Fitting a minibinder to a bacterial NIPSNAP protein

A surface that mixes oily and charged groups poses an awkward problem. Covering a hydrocarbon side chain is usually favorable, but covering the charge next to it strips away water that something must replace. This site on a bacterial NIPSNAP domain-containing protein is such a surface, with glutamates and arginines among the tyrosines, valines and isoleucines of its helices and strands.

Target sequence: MAATELKRYRITPDGWEEFLEVWRRIVAVRRRHGFGILFAFADREQNMFTWAIDHNGDFDAAAKSYYEDPERVELEIVGNFVTDHEIRKVEVLDLP

Starting minibinder, 89 residues: NRLAEQRKILLTLARRIYDRLERKLAKVRNRPDPNSPENRAEIRDLESQMDQVLAVRDILIAAGQAGGISQEQVRELIDFLRNNFTSHI

Structure prediction before any mutation:
């Protein structure tokens, strides 16, 4: 089933540069698995990173393939810079 | 050979998850009031998660000593680690 995920993370204050370097590699792997990137925001004052991704095919099947990708497994180091997260499937609204 | 590489990848993933949990545990223990009910509960939860990750490591080691890991085992361990311990990024 097609879906959109809104993803929010608290980033360690001193880990922003390394988090973003790893995140850029994660974006490349996400795209290879057919995910689109809707937006990405870094709120450095609150140490919050927020982004949204989608998939026009089967979102859950693509996510499974993505997490099984050996390159994604190597990128789990990104978790060293994340202290909390919230992830939700969301409805995308048409803008007037 | 593919299964042997997947076992190595899972061992690397388990080690990285364990290291992250260990850093988190150290931070909770260094708080001003680490013995508060909230901090004690977080410590117990982190220690439980670390034990689960060590159990996965032990399964992977035992599978390597037994001559390999099956594709079913790989799928099951990946699903377990992803559902319980990945950063979800």
């Amino acid at each position: 089933m097609a879906a959109t995920e809104l993803k929010r993370y608290r980033i360690t204050p001193d880990g922003w540069e390394e988090f973003l370097e790893v995140w850029r590699r994660i974006v490349a792997v996400r795209r290879r698995h057919g995910f689109g990137i809707l937006f990405a925001f870094a709120d450095r004052e609150q140490n919050m990173f927020t982004w949204a991704i989608d998939h026009n095919g089967d979102f859950d099947a693509a996510a499974k393939s993505y997490y099984e990708d050996p390159e994604r497994v190597e990128l789990e180091i990104v978790g060293n810079f994340v202290t909390d997260h919230e992830i939700r499937k969301v409805e995308v609204l048409d803008l007037p | 050979n593919r299964l042997a590489e997947q076992r190595k990848i899972l061992l690397t993933l388990a080690r990285r998850i364990y290291d992250r949990l260990e850093r988190k545990l150290a931070k909770v223990r260094n708080r001003p009031d680490p013995n508060s009910p909230e901090n004690r509960a977080e410590i117990r939860d982190l220690e439980s998660q670390m034990d689960q990750v060590l159990a996965v490591r032990d399964i992977l080691i035992a599978a390597g000593q037994a001559g390999g890991i099956s594709q079913e085992q790989v799928r099951e361990l990946i699903d377990f680690l992803r559902n319980n311990f990945t950063s979800h990024i």

The structures here are computed rather than measured, as is each verdict on whether a substitution strengthens binding, weakens it or leaves it alone. Every candidate is built on, and compared with, the working design, meaning the best so far. At first that is the starting minibinder, which has no reliably predicted position on the target.

The first candidate puts tryptophan in place of His88, in the binder's C-terminal tail, and is expected to bind about as well as the start. Tryptophan offers a larger aromatic surface, but neither version docks convincingly, so there are no dependable contacts to compare. His88 stays.

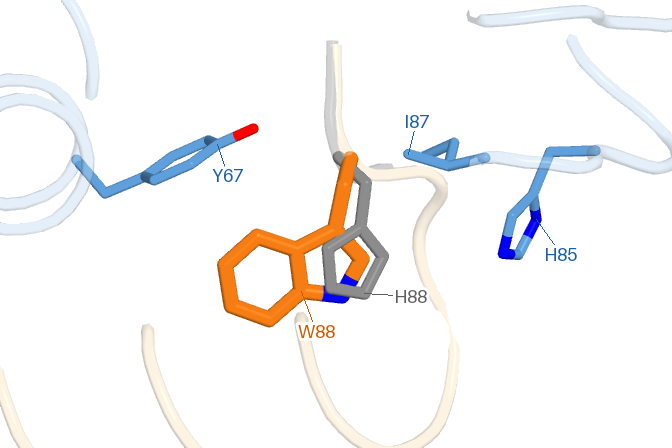
Tryptophan (orange, the new side chain) in place of binder His88 (gray, the old), with target Tyr67, His85 and Ile87 in blue. These views use one predicted model apiece and draw its polar contacts as dashes; the description keeps to bonds found in a majority of the models.

Asparagine in place of Ser87, the neighboring tail residue, also leaves predicted binding about level. One small polar side chain replaces another, the binder's placement remains uncertain, and serine is kept.

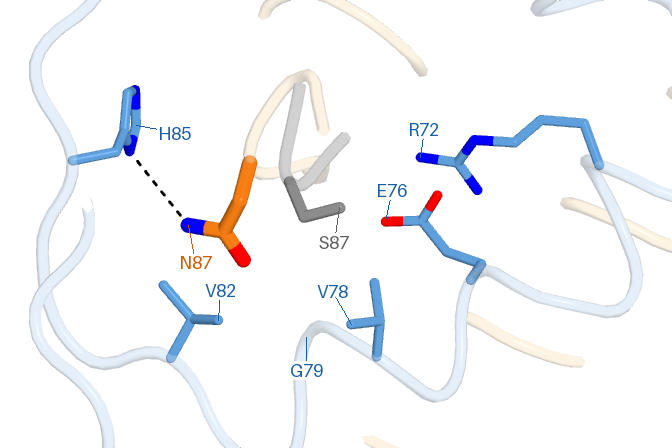
Asparagine in place of binder Ser87, with target Glu76, Val82 and His85.

With valine in place of Ile9 and tyrosine in place of Arg20, both in the binder's first helix, the candidate is expected to be a weaker binder. The pair trims a hydrophobic side chain and removes a positive charge. Neither substitution can be singled out, and no trustworthy pose explains the loss. Both are dropped.

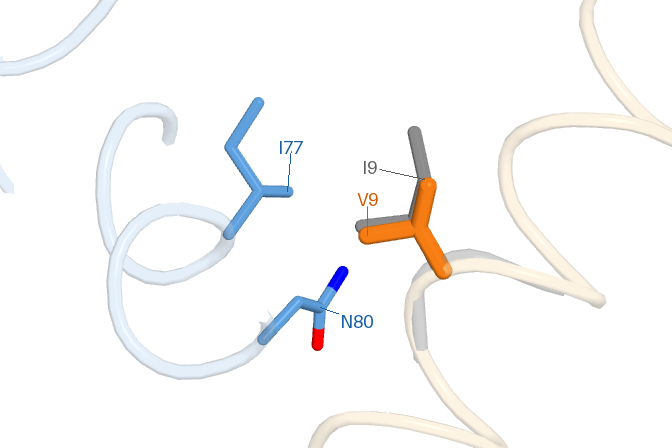
Valine in place of binder Ile9, with the old binder laid onto the new pose, beside target Ile77 and Asn80.

Glutamate in place of Ile89, at the tip of the binder's tail, is likewise expected to give a weaker binder. It adds a carboxylate beside the one that ends the chain, which would be costly to bury, though the docking is too uncertain to confirm that explanation. The start remains the working design.

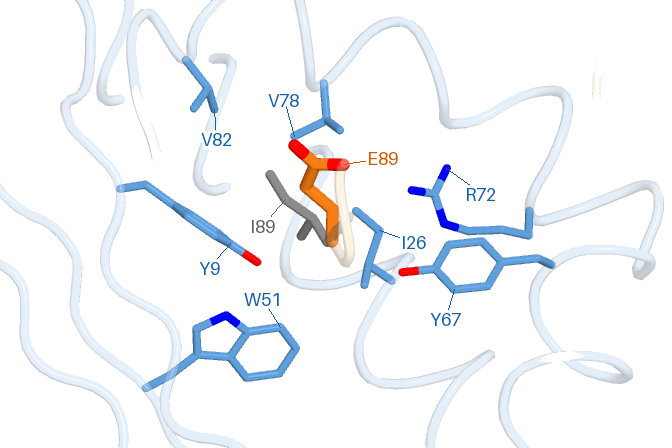
Glutamate in place of binder Ile89, with target Tyr9, Ile26, Arg72 and Val78.

Valine in place of Ile89 is expected to make a stronger binder. The complex now has a well-defined pose, with Val89 nestled against the target's Tyr9, Ile26 and Val78 and making backbone hydrogen bonds to its Tyr66 and Arg72. Valine is one carbon smaller than isoleucine and lacks glutamate's charge, so this pocket seems to suit a compact, nonpolar side chain. Val89 enters the working design.

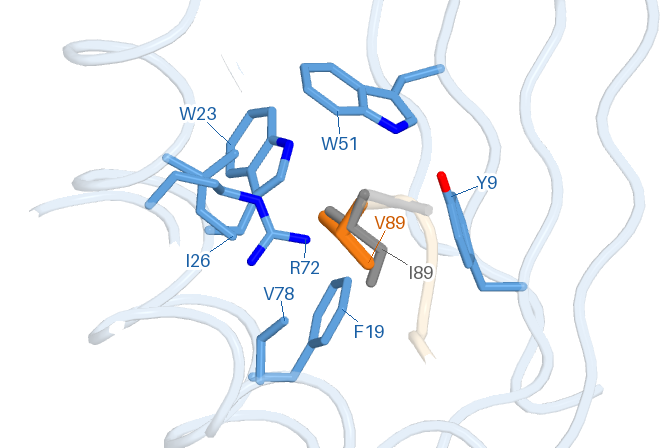
Valine in place of binder Ile89, with target Tyr9, Ile26, Arg72 and Val78.

Leucine in place of Arg23, in the binder's first helix, makes little difference to predicted binding. The arginine hydrogen-bonds to target Asn80, while leucine finds no lasting partner. A salt bridge between binder Arg16 and target Glu74 also disappears, suggesting that neither polar link contributes much. Arg23 is retained.

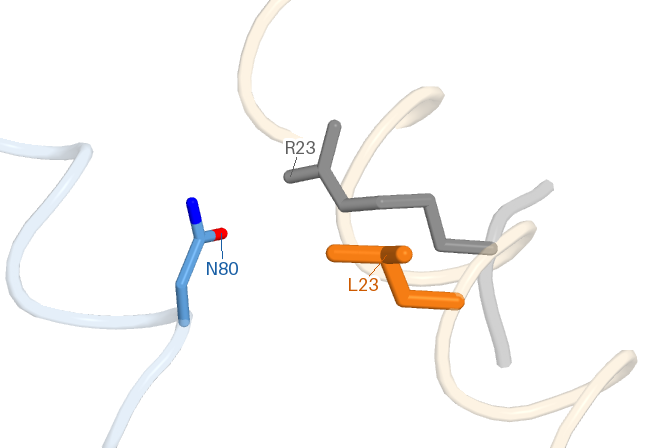
Leucine in place of binder Arg23, with target Asn80.

Two turns back along that helix, isoleucine in place of Arg16 is expected to produce a far stronger binder. Arginine pairs with target Glu74 and rests against Ile77. Isoleucine gives up the salt bridge and lies against the target's Glu74, Glu76 and Ile77, while binder Arg20 gains a hydrogen bond to target Asn80. Glutamates have hydrocarbon stems beneath their charged tips, and covering these may be worth more than an ion pair that competes with water. Ile16 is carried forward.

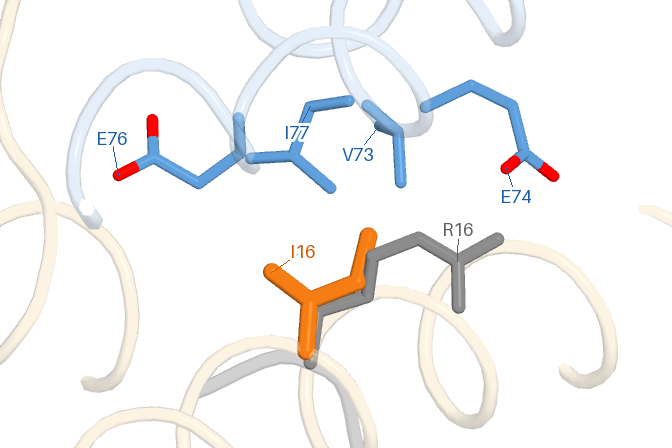
Isoleucine in place of binder Arg16, with target Val73, Glu74, Glu76 and Ile77.

Put leucine in place of Ile16, and a far weaker binder is expected. Leucine still meets target Glu76 and Ile77 but loses Glu74. The two side chains are isomers, so shape is the likely cause: isoleucine branches right beside the backbone, and leucine one carbon farther out. The working design keeps Ile16.

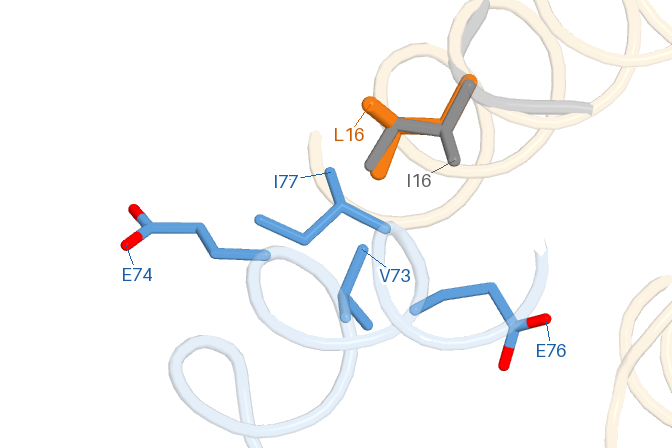
Leucine in place of binder Ile16, with target Val73, Glu74, Glu76 and Ile77.

Back in the tail, serine in place of His88 is expected to weaken binding. Both residues make backbone hydrogen bonds to the target's Lys7, Tyr9 and Tyr67, but only histidine leans on target Ile87. Serine may be too small for this spot, although that lost contact need not be the cause. Histidine stays.

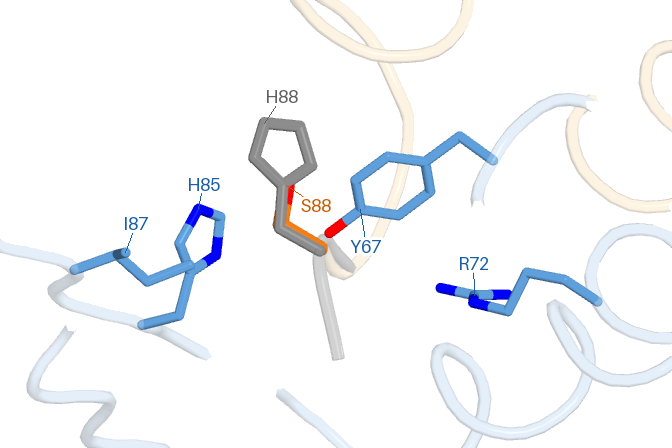
Serine in place of binder His88, with target Tyr67, His85 and Ile87.

A candidate with phenylalanine in place of Ile16 and methionine in place of His88 is expected to be a much weaker binder. Phenylalanine, like leucine, touches target Glu76 and Ile77 but misses Glu74. Methionine settles against target Tyr67 and His85 instead of Ile87 and loses the backbone hydrogen bond to Lys7. Elsewhere, binder Arg20 lets go of target Asn80, and binder Asp79 comes close to the similarly charged target Glu68. The loss cannot be divided between the substitutions, and neither is kept.

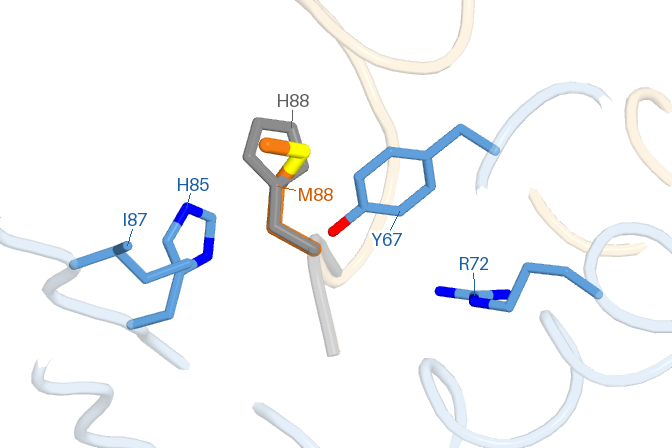
Methionine in place of binder His88, with target Tyr67, His85 and Ile87.

Glutamine in place of Arg23, together with methionine in place of Arg82 in the binder's third helix, is expected to bind much as the working design does. Glutamine only grazes target Asn80, where arginine makes a hydrogen bond. Methionine sits against target Tyr67 just as Arg82 does, so that contact apparently needs no positive charge. Both arginines remain.

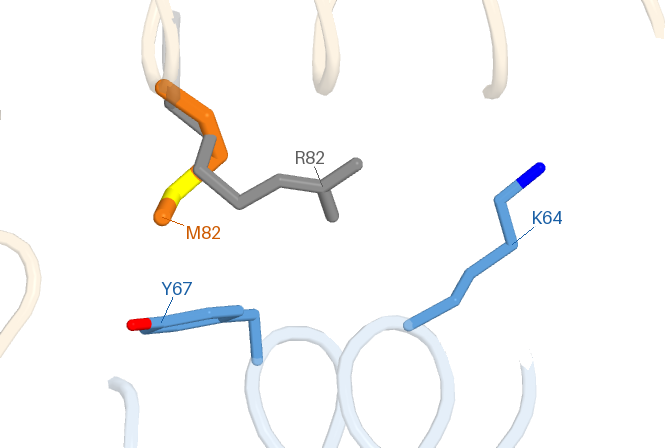
Methionine in place of binder Arg82, with target Lys64 and Tyr67.

With glycine in place of His88, the prediction is a weaker binder. The backbone hydrogen bonds to target Lys7, Tyr9 and Tyr67 survive, and binder Val89 adds one to target Arg30, but the contact with target Ile87 is gone. Having no side chain, glycine covers less surface and may make the tail harder to hold still. It is not adopted.

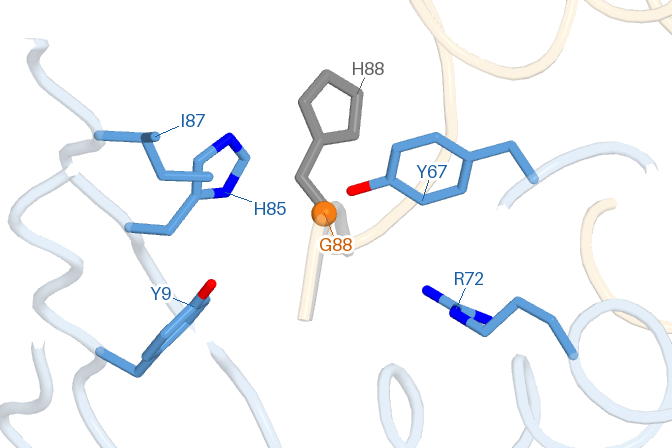
Glycine in place of binder His88, with target Tyr9, Tyr67 and Ile87.

Tryptophan in place of Leu13 and tyrosine in place of Arg23, both on the first helix, are expected to make a far weaker binder. Tryptophan keeps leucine's contacts with target Val73 and Glu76 and also reaches Tyr67, while the new tyrosine loses the hydrogen bond to target Asn80 and gains nothing steady. Since binder position 23 tolerates leucine and glutamine, crowding by tryptophan is a reasonable suspicion, but it is not tested alone. The pair is set aside.

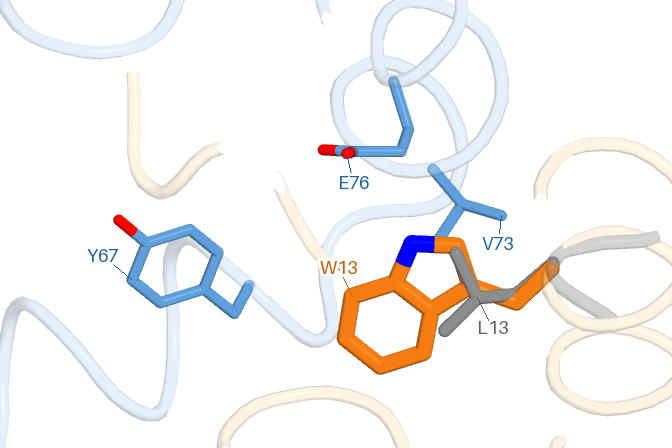
Tryptophan in place of binder Leu13, with target Tyr67, Val73 and Glu76.

Asparagine in place of His88 leaves expected binding about the same. Like serine and glycine, it keeps the backbone hydrogen bonds and loses touch with target Ile87, so the contacts do not explain why it fares better than they do. Perhaps its amide is closer to histidine in size and polarity. The working design is unchanged.

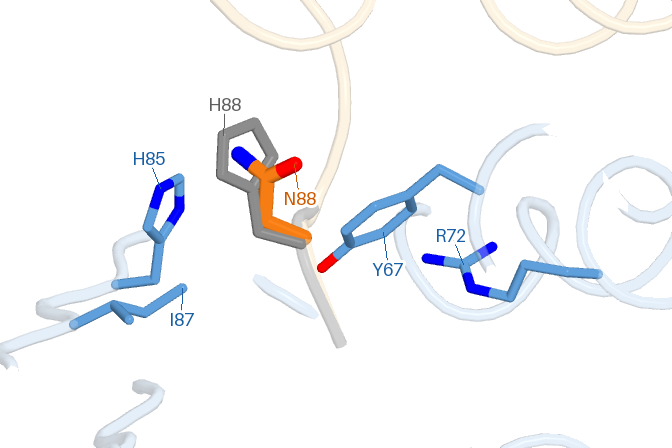
Asparagine in place of binder His88, with target Tyr67, His85 and Ile87.

On the third helix, arginine in place of Ile78 and leucine in place of Arg82 are together expected to give a stronger binder. Arg78 lies against target Glu68, as isoleucine does, and adds a salt bridge to it. Leu82 takes over the contact with target Tyr67, offering the ring a wholly nonpolar partner. Either or both could account for the gain, and both join the working design.

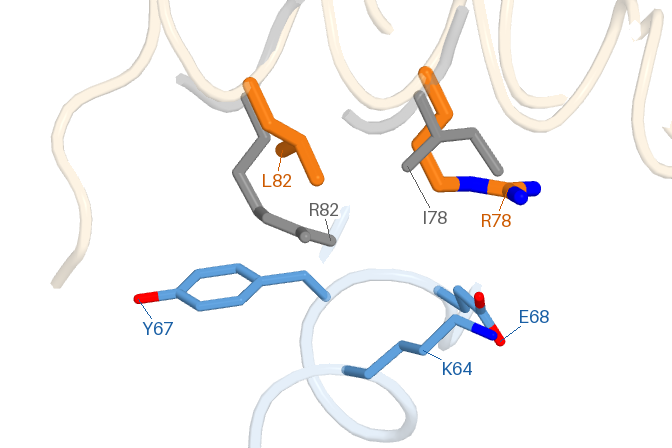
Arginine in place of binder Ile78 and leucine in place of Arg82, with target Lys64, Tyr67 and Glu68.

Methionine in place of Arg78 is expected to be a comparable binder. The salt bridge vanishes, and methionine only brushes target Glu68. The ion pair therefore looks dispensable, which hints, without proving it, that binder Leu82 matters more. Arg78 is kept.

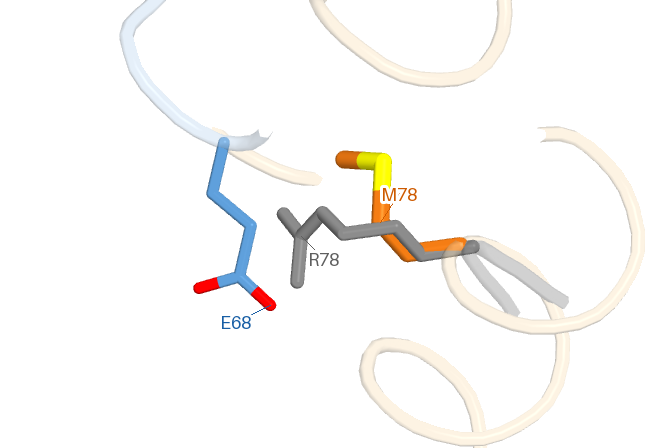
Methionine in place of binder Arg78, with target Glu68.

Valine in place of Leu82 and aspartate in place of Ser87 bring no clear change in predicted binding. The valine maintains the contact with target Tyr67. In the tail, serine's backbone and side-chain hydrogen bonds to target Glu76 give way to a different arrangement: aspartate lies against the target's Tyr9, Val82 and His85, with a backbone hydrogen bond to Tyr9 and a hydrogen bond to His85. Binder His88 and Val89 gain backbone hydrogen bonds to target Arg30, binder Arg23 replaces Arg20 as the partner of target Asn80, and binder Ile16 slips off target Glu74. These gains and losses may roughly cancel, and neither substitution is carried forward.

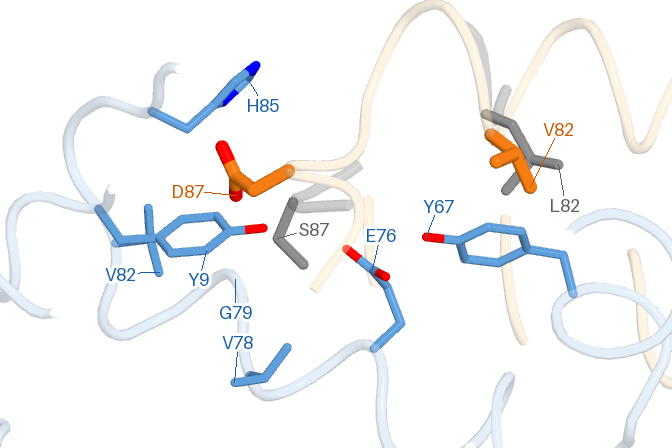
Aspartate in place of binder Ser87 and valine in place of Leu82, with target Tyr9, Tyr67, Glu76 and His85.

The best design overall differs from the start by Ile16, Arg78, Leu82 and Val89. It is expected to be a far stronger binder, and its interface is predicted with confidence.

Final sequence: NRLAEQRKILLTLARIIYDRLERKLAKVRNRPDPNSPENRAEIRDLESQMDQVLAVRDILIAAGQAGGISQEQVRELRDFLLNNFTSHV

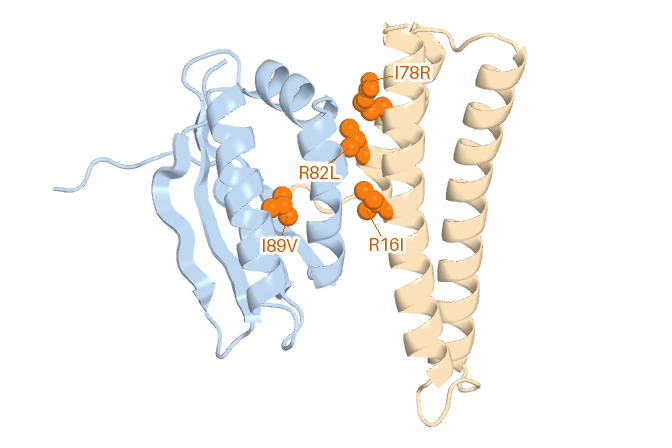
The whole final complex, with the target pale blue, the binder pale orange and the side chains that differ from the start as orange spheres.

Against this target, the predictions favor closely fitted hydrophobic side chains. The clearest preferences are for valine at binder position 89, against the target's Tyr9, Ile26 and Val78, and isoleucine at position 16, across its Glu74, Glu76 and Ile77. Binder Ile9, Thr12 and Leu13 extend that surface around target Val73, while binder Arg20 forms a salt bridge with target Glu76 and a hydrogen bond to Asn80. The tail attaches largely through backbone hydrogen bonds and does best with a mid-sized polar residue, histidine or asparagine, at position 88. On the third helix, the predictions favor leucine at 82 against target Tyr67, paired with arginine or methionine at 78.

They disfavor glutamate or isoleucine at 89, arginine or leucine at 16, and serine or glycine at 88. Aromatic residues on the first helix also fare poorly, though they appear only in double substitutions. For all the charge on this site, predicted binding seems to depend more on side-chain shape than on salt bridges to the target's Glu68 or Glu74.